# Shaping a nanobody against the enamine deaminase RidA

Target, RidA from Pseudomonadota: MTLQVFGTHPTVPLSAAVRAGDFIFLSGQVPFGPDGRLVGGDIETQTRQVLDNIRAALETAGAMLSDVVKATIWLTDPGDFARFNSVYGAYFDKAPPARSCVVSQLMVDACVEIEVIAYKPLPN

Starting nanobody: EVQLVESGGGQVETGGSLRLSCQASGSTFSEYDMAWFRQRPGKEREFVATITSVRGSTTYGSSVKGRFTISRDNAKSTVYLQMNSLKPEDTAVYYCYAFQYNSYSWGQGTQVTVSS

Modelled complex:
Amino acid sequence: MTLQVFGTHPTVPLSAAVRAGDFIFLSGQVPFGPDGRLVGGDIETQTRQVLDNIRAALETAGAMLSDVVKATIWLTDPGDFARFNSVYGAYFDKAPPARSCVVSQLMVDACVEIEVIAYKPLPN
Amino acid sequence: EVQLVESGGGQVETGGSLRLSCQASGSTFSEYDMAWFRQRPGKEREFVATITSVRGSTTYGSSVKGRFTISRDNAKSTVYLQMNSLKPEDTAVYYCYAFQYNSYSWGQGTQVTVSS
């Protein structure tokens, strides 16, 4: 069994994505911008950044958001649920993945973290 | 942030070959996973190939597997796409893509045109 790893973190023991056969597992994504710093702002701004980060990690593994089959969401404030869903729905508007969404504290100063699993069979 | 500049595009006849290059600057190239995408006329951007920073593992899109080869030269901060047995369907703008944890970048693209 050979695992393909993408986006190894320089100091924390994680990879942004790991391909195991036809499945791609992403680490939970937080709203780091392209410069590596957390974006500030409201839940909508942070959710867009997290979902863009997910897309970027999926792309390096040859997958896209439509390949996502499971999403797990951690929000820090249950009051953000409706606004989160509005942004989330724009990214997953046709066949949304199976989903869990719960309230939790995060390890970084952010409002949202999202973890996804994608299904993308290897080419024959 | 890493900056990417593609080169090597052009016009070629069916059955011919081209080699694309993508030069990276502004960051430590060896830490990036590198990939090629393409956008055919009237189509969405599609995955072509990826090569990881860890061990240089490669994956190819089904339409190019066996004809295209992705490779990298970390000393030159460059990723390549060797395209053999070209078909008219390979006509597209080819984009270089770099991915690192918390950072990613797209090149501006280079046109490849395969004539009948």

The site on RidA joins a strand (Gln4 to Phe6), a helix face (Ala56 to Thr60), neighboring Ala16 and several loops. The nanobody approaches with all three CDR loops and part of its framework. Numbering is sequential along each chain.

Every structure and binding effect here, however believable, is computed rather than measured. Each candidate makes one or more swaps in the baseline, the best nanobody so far.

## Candidate 1

With tyrosine in place of Phe99 in CDR3, predicted affinity rises. Either ring lies against target Gly7, Ala16, Ala56, Ala57 and Thr60, small residues that leave room for an aromatic group. The contacts are unchanged and do not explain the hydroxyl's benefit. Tyr99 enters the baseline.

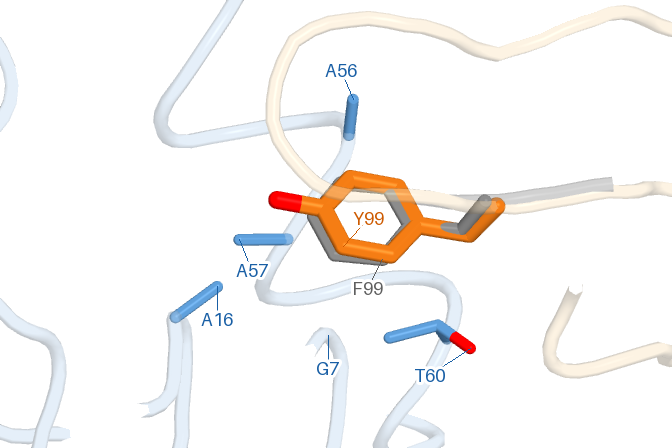
Tyrosine in place of Phe99, with the old side chain gray, the new one orange, and target Gly7, Ala16, Ala56, Ala57 and Thr60 blue. Throughout, dashed lines are the polar contacts of just the one model drawn; the text goes by what most predictions agree on, which may be fewer bonds.

## Candidate 2

Serine in place of Thr50 in CDR2 is predicted to weaken binding greatly. Threonine hydrogen-bonds to the backbone of target Thr60, whereas serine only grazes Thr60 and Phe6. Both carry a hydroxyl, so threonine's methyl group probably helps aim it. Thr50 stays.

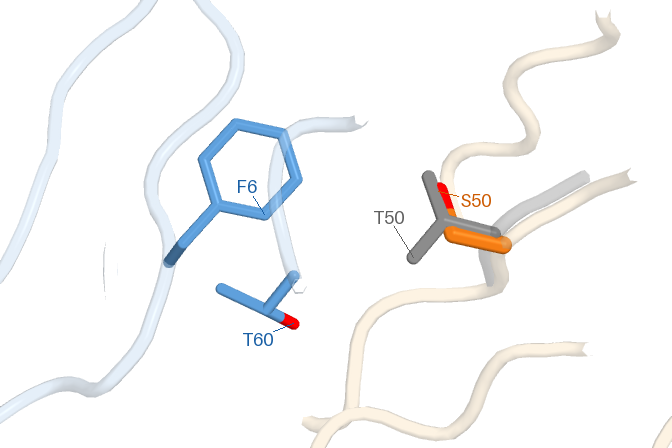
Serine in place of Thr50, beside target Phe6 and Thr60.

## Candidate 3

Alanine in place of Ser57 in CDR2 gives a poorer predicted binder. Removing the hydroxyl removes a hydrogen bond to target Gln4, the likely cost, and the nanobody's Thr52 also loses contact with that glutamine. The baseline keeps serine.

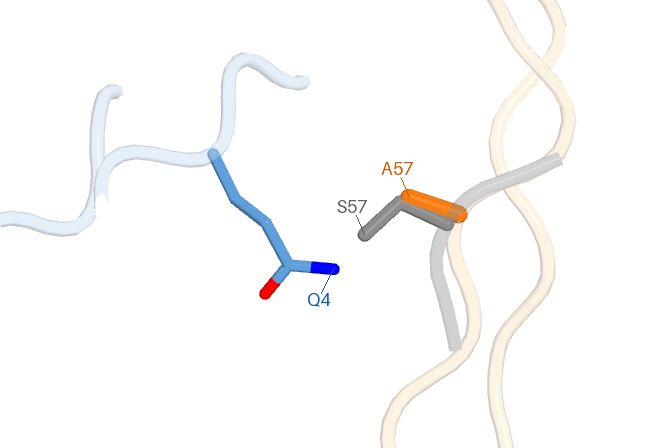
Alanine in place of Ser57, near target Gln4.

## Candidate 4

With leucine in place of Thr52 in CDR2, predicted affinity falls steeply. Leucine meets target Gln4 and Phe6 as threonine does, but its neighbors suffer: the nanobody's Asp33 leaves Phe6, and Ser57 loses its hydrogen bond to Gln4. The extra bulk seems to disturb a close fit, and the swap is dropped.

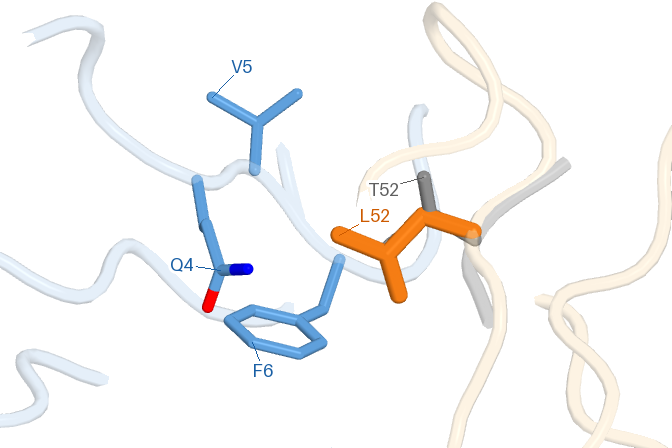
Leucine in place of Thr52, against target Gln4, Val5 and Phe6.

## Candidate 5

Phenylalanine in place of Tyr104 in CDR3 leaves predicted affinity about level. Both rings rest on target Ala56, suggesting that the hydroxyl adds little in this setting. The baseline retains tyrosine.

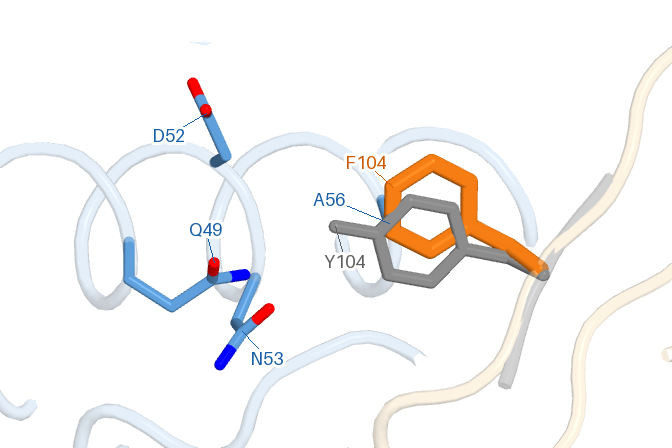
Phenylalanine in place of Tyr104, with target Asp52, Asn53 and Ala56.

## Candidate 6

This candidate has isoleucine in place of Thr58 in CDR2, with tryptophan in place of Tyr99 and lysine in place of Tyr101 in CDR3. It is predicted to bind far more weakly and is set aside.

No reliable complex emerges. Thr58 only skims target Gln4 in the baseline, but both tyrosines are well engaged, Tyr101 with target His9, Leu14 and Ala16. Enlarging one ring and exchanging the other for a charged chain could each be costly.

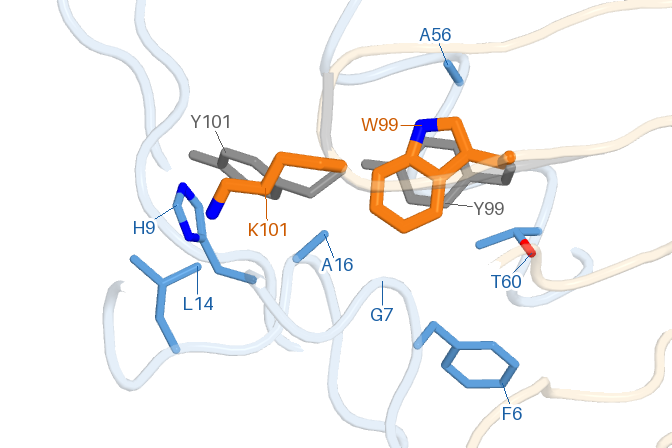
Tryptophan in place of Tyr99 and lysine in place of Tyr101, overlaid on the baseline pose near target Gly7, His9, Leu14 and Ala16.

## Candidate 7

Leucine in place of Tyr99 is computed to be highly unfavorable, and the nanobody's position becomes uncertain. Hydrophobicity alone appears insufficient: a branched chain probably cannot cover target Gly7 and the nearby alanines as a flat ring does. Tyr99 remains.

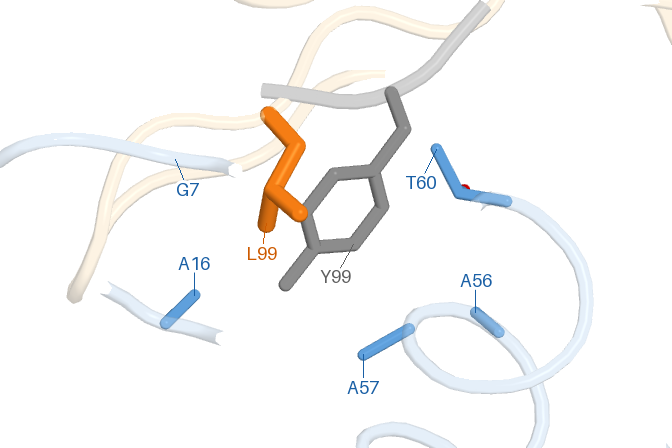
Leucine in place of Tyr99, among target Gly7, Ala16, Ala56, Ala57 and Thr60.

## Candidate 8

Arginine in place of Ser57 makes a much poorer predicted binder. It still touches target Gln4 but, like alanine, lacks serine's hydrogen bond. Its length and charge may account for the heavier penalty. The baseline is unchanged.

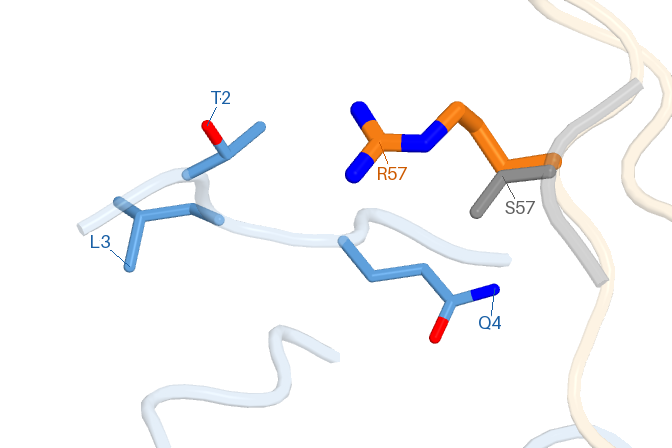
Arginine in place of Ser57, alongside target Thr2, Leu3 and Gln4.

## Candidate 9

Tryptophan in place of Thr52, alanine in place of Ser57 and threonine in place of Tyr99 are together predicted to weaken binding severely. The arrangement of the complex is unresolved. The swaps add bulk beside target Phe6, remove the hydroxyl that bonds to Gln4 and take the ring from Ala56, so no single cause stands out. None is kept.

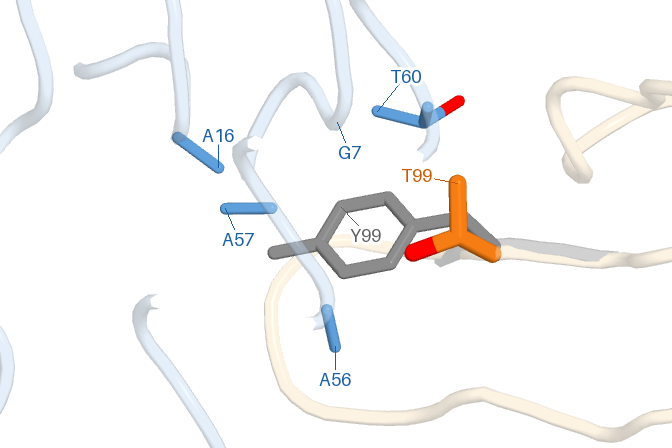
Threonine in place of Tyr99, overlaid on the baseline pose near target Gly7, Ala16 and Ala56.

## Candidate 10

With tryptophan in place of Tyr99 as the only swap, predicted affinity falls sharply, and no dependable binding geometry is found. The space between target Ala16 and the helix seems to suit a six-membered ring but not the wider indole. This swap alone could explain candidate 6. Tyrosine stays.

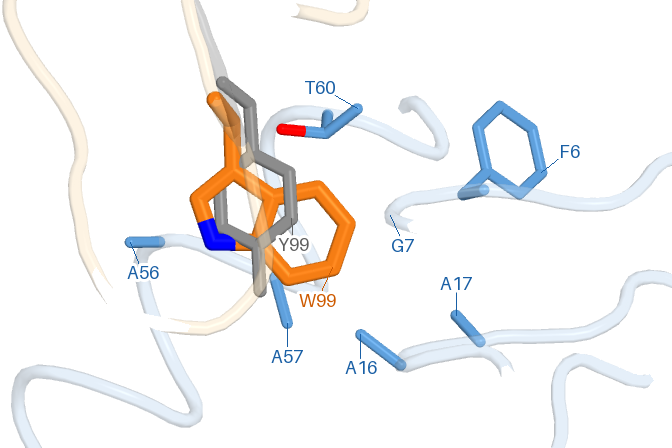
Tryptophan in place of Tyr99, with target Phe6, Gly7, Ala16, Ala56 and Thr60.

## Candidate 11

Here isoleucine in place of Thr50 joins phenylalanine in place of Tyr99 and isoleucine in place of Tyr101. The combination is computed to be very unfavorable and is discarded.

The nanobody cannot be placed with confidence. Since the starting design accommodates Phe99, suspicion falls more on the isoleucines: one cannot make threonine's hydrogen bond to target Thr60, and the other offers no ring to Leu14.

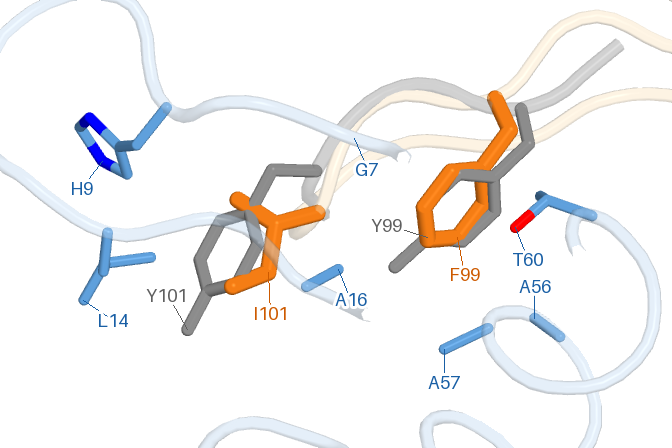
Phenylalanine in place of Tyr99 and isoleucine in place of Tyr101, near target His9, Leu14, Ala16 and Ala56.

## Candidate 12

With alanine in place of Asp33 in CDR1, phenylalanine in place of Tyr99 and leucine in place of Tyr101, the nanobody is predicted to bind much more weakly. Its placement is doubtful. Asp33 ordinarily touches target Phe6 and hydrogen-bonds to the Gly7 backbone. Losing that bond, the ring at 101, or both may be responsible. The baseline stands.

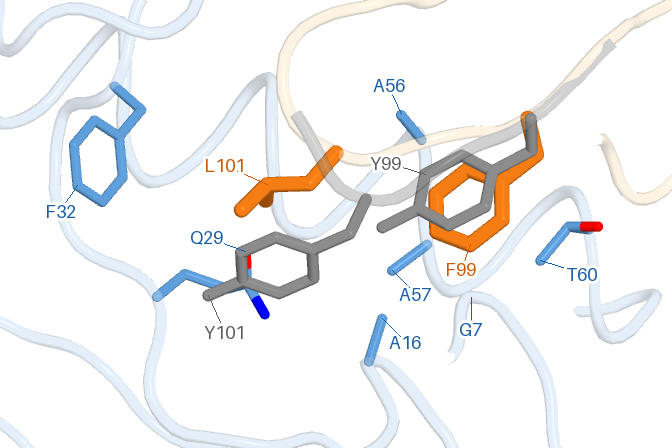
Leucine in place of Tyr101 and phenylalanine in place of Tyr99, overlaid on the baseline pose near target Ala16, Gln29, Phe32 and Ala56.

## Candidate 13

Phenylalanine in place of Tyr101 makes little difference to predicted affinity. The ring keeps its contacts with target His9, Leu14 and Ala16, so it probably matters more than the hydroxyl. Elsewhere, the nanobody's Asp33 gains a hydrogen bond to target Thr60 while Thr52 leaves Gln4. Tyr101 is retained.

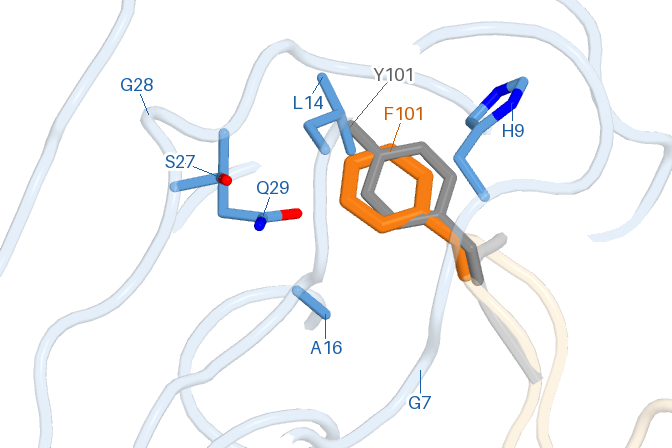
Phenylalanine in place of Tyr101, with target His9, Leu14, Ala16 and Gly28.

## Candidate 14

Lysine in place of Tyr97 in CDR3 is computed to be roughly neutral. Lysine preserves the hydrogen bond to the backbone of target Ala56 and trades the ring's packing on the helix for a salt bridge to Glu59 and a hydrogen bond to Thr60. Other contacts shift too, with gains at target Pro10 and Gly28 and losses at Leu122. These changes apparently cancel, and Tyr97 stays.

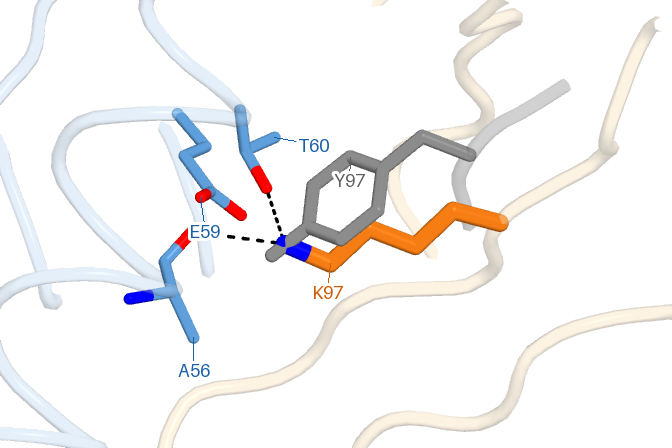
Lysine in place of Tyr97, facing target Ala56, Glu59 and Thr60.

## Candidate 15

Alanine in place of Thr59 in CDR2 is predicted to strengthen binding. Threonine hydrogen-bonds to target Gln4 and leans on Leu122, while alanine scarcely reaches either. However, the backbone of the nanobody's Thr58 now bonds to Gln4, so the smaller side chain may let this segment settle more favorably. Ala59 joins the baseline.

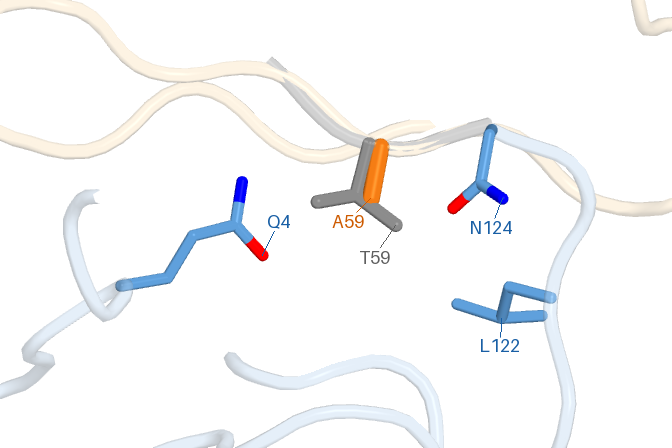
Alanine in place of Thr59, near target Gln4, Leu122 and Asn124.

## Candidate 16

This candidate has aspartate in place of Val54 in CDR2, with methionine in place of Gln100 and glycine in place of Asn102 in CDR3. Predicted affinity rises, and all are carried forward.

Aspartate keeps valine's contact with target Val5. Methionine lays its nonpolar chain on target Pro10, where glutamine has no lasting partner. Glycine gives up asparagine's contact with target Phe32, which the nanobody's Tyr101 takes over. Tyr104 also reaches target Asn53, and Asp33 bonds to Thr60. Better CDR3 packing is a plausible cause, but no swap can be credited individually.

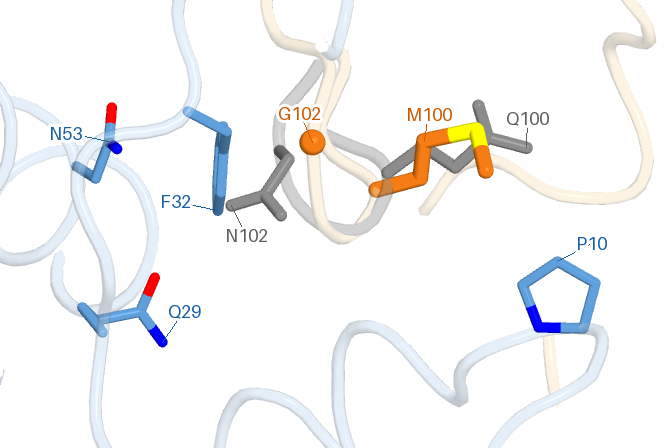
Glycine in place of Asn102 and methionine in place of Gln100, with target Pro10, Gln29, Phe32 and Asn53.

## Candidate 17

Phenylalanine in place of Asp33, serine in place of Tyr97 and histidine in place of Tyr101 yield a far poorer predicted binder, with no trustworthy structure. Phenylalanine cannot reproduce aspartate's hydrogen bonds to target Gly7 and Thr60. Serine is probably too short to reach the helix, and histidine is unlikely to match Tyr101's bond to the target's Gly28 backbone. None is adopted.

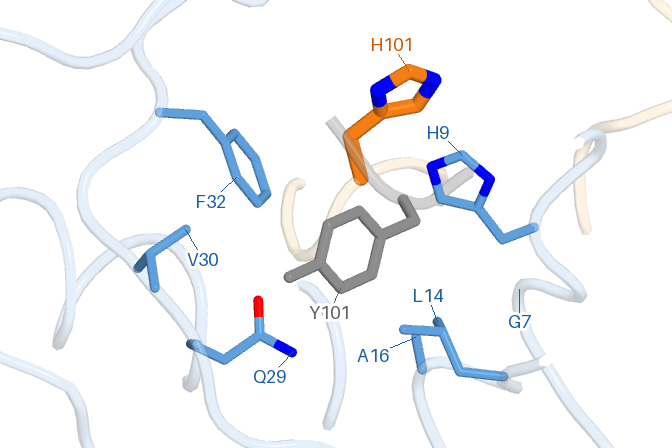
Histidine in place of Tyr101, overlaid on the baseline pose near target His9, Leu14, Ala16 and Phe32.

## Candidate 18

With leucine in place of Asp33, asparagine in place of Tyr97 and glutamine in place of Tyr101, predicted affinity falls a long way. The binding mode is again uncertain. A nonpolar side chain replaces the partner of target Gly7 and Thr60, while amides replace the rings against Ala56 and Leu14. Any of these could contribute, and the baseline holds.

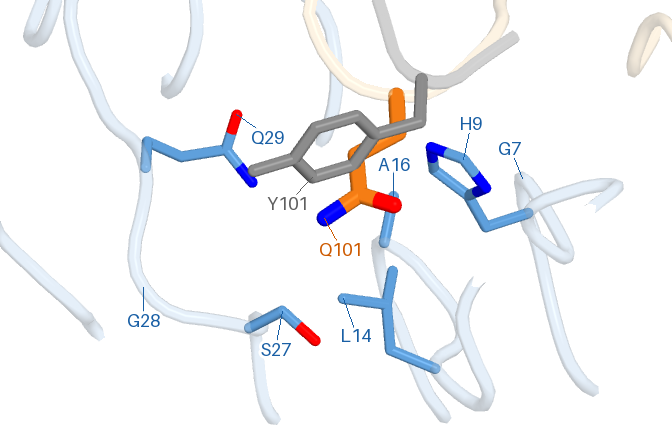
Glutamine in place of Tyr101, overlaid on the baseline pose near target His9, Leu14, Ala16 and Gly28.

## Candidate 19

Glutamine in place of Ser57, threonine in place of Ala59 and asparagine in place of Tyr97 are jointly computed to be strongly unfavorable. Threonine recovers its contacts with target Gln4 and Leu122, but glutamine touches Gln4 without serine's hydrogen bond. Asparagine fails to engage the helix, and framework Trp106 loses target Glu59. These losses probably compound, and the swaps are not kept.

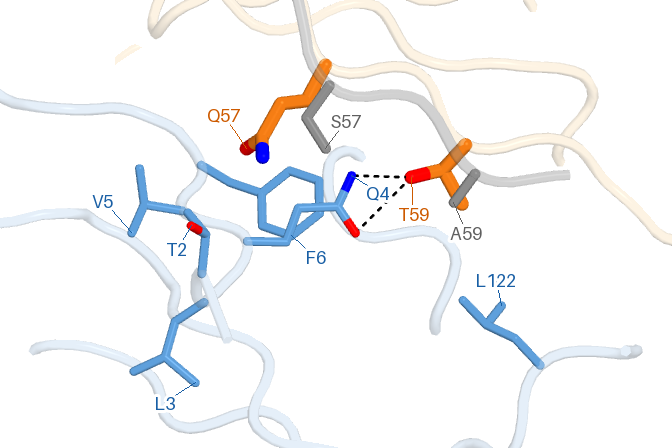
Glutamine in place of Ser57 and threonine in place of Ala59, beside target Gln4, Phe6 and Leu122.

## The resulting design

Candidate 16 is the best overall, carrying Asp54, Ala59, Tyr99, Met100 and Gly102. It is predicted to bind far more tightly than the starting nanobody, with a confidently modelled interface.

Final sequence: EVQLVESGGGQVETGGSLRLSCQASGSTFSEYDMAWFRQRPGKEREFVATITSDRGSTAYGSSVKGRFTISRDNAKSTVYLQMNSLKPEDTAVYYCYAYMYGSYSWGQGTQVTVSS

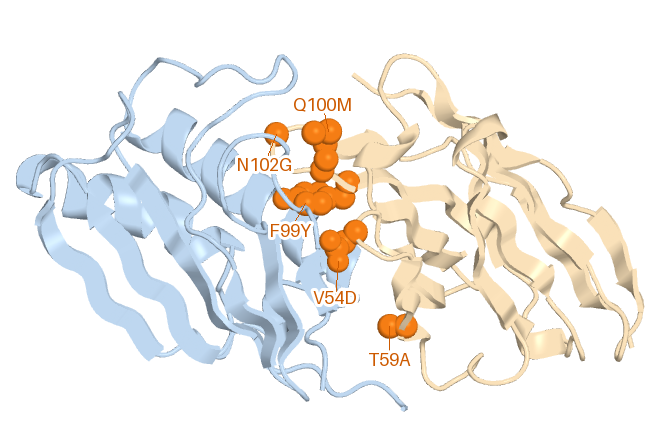
The whole final complex, with RidA pale blue, the nanobody pale orange and side chains that differ from the start as orange spheres.

## What RidA wants from a binder

The predictions favor a six-membered aromatic ring at nanobody position 99, preferably tyrosine, against target Gly7, Ala16 and the helix. They favor another at 101, facing target His9 and Leu14; phenylalanine serves about as well as tyrosine there and at 104. Position 97 appears to need a side chain long enough to bond to the backbone of target Ala56, whether tyrosine or lysine.

In CDR2 they favor small residues: Thr50 bonding to target Thr60, Thr52 against Phe6, Ser57 bonding to Gln4, and alanine at 59. Asp33 is worth preserving for its hydrogen bonds, although it is never swapped alone. Asp54, Met100 and Gly102 are supported only as a group.

The predictions argue against leucine or tryptophan at 99, extra bulk at 52, shortening Thr50 and replacing Ser57. Close fit seems to count for more than adding size or polar contacts.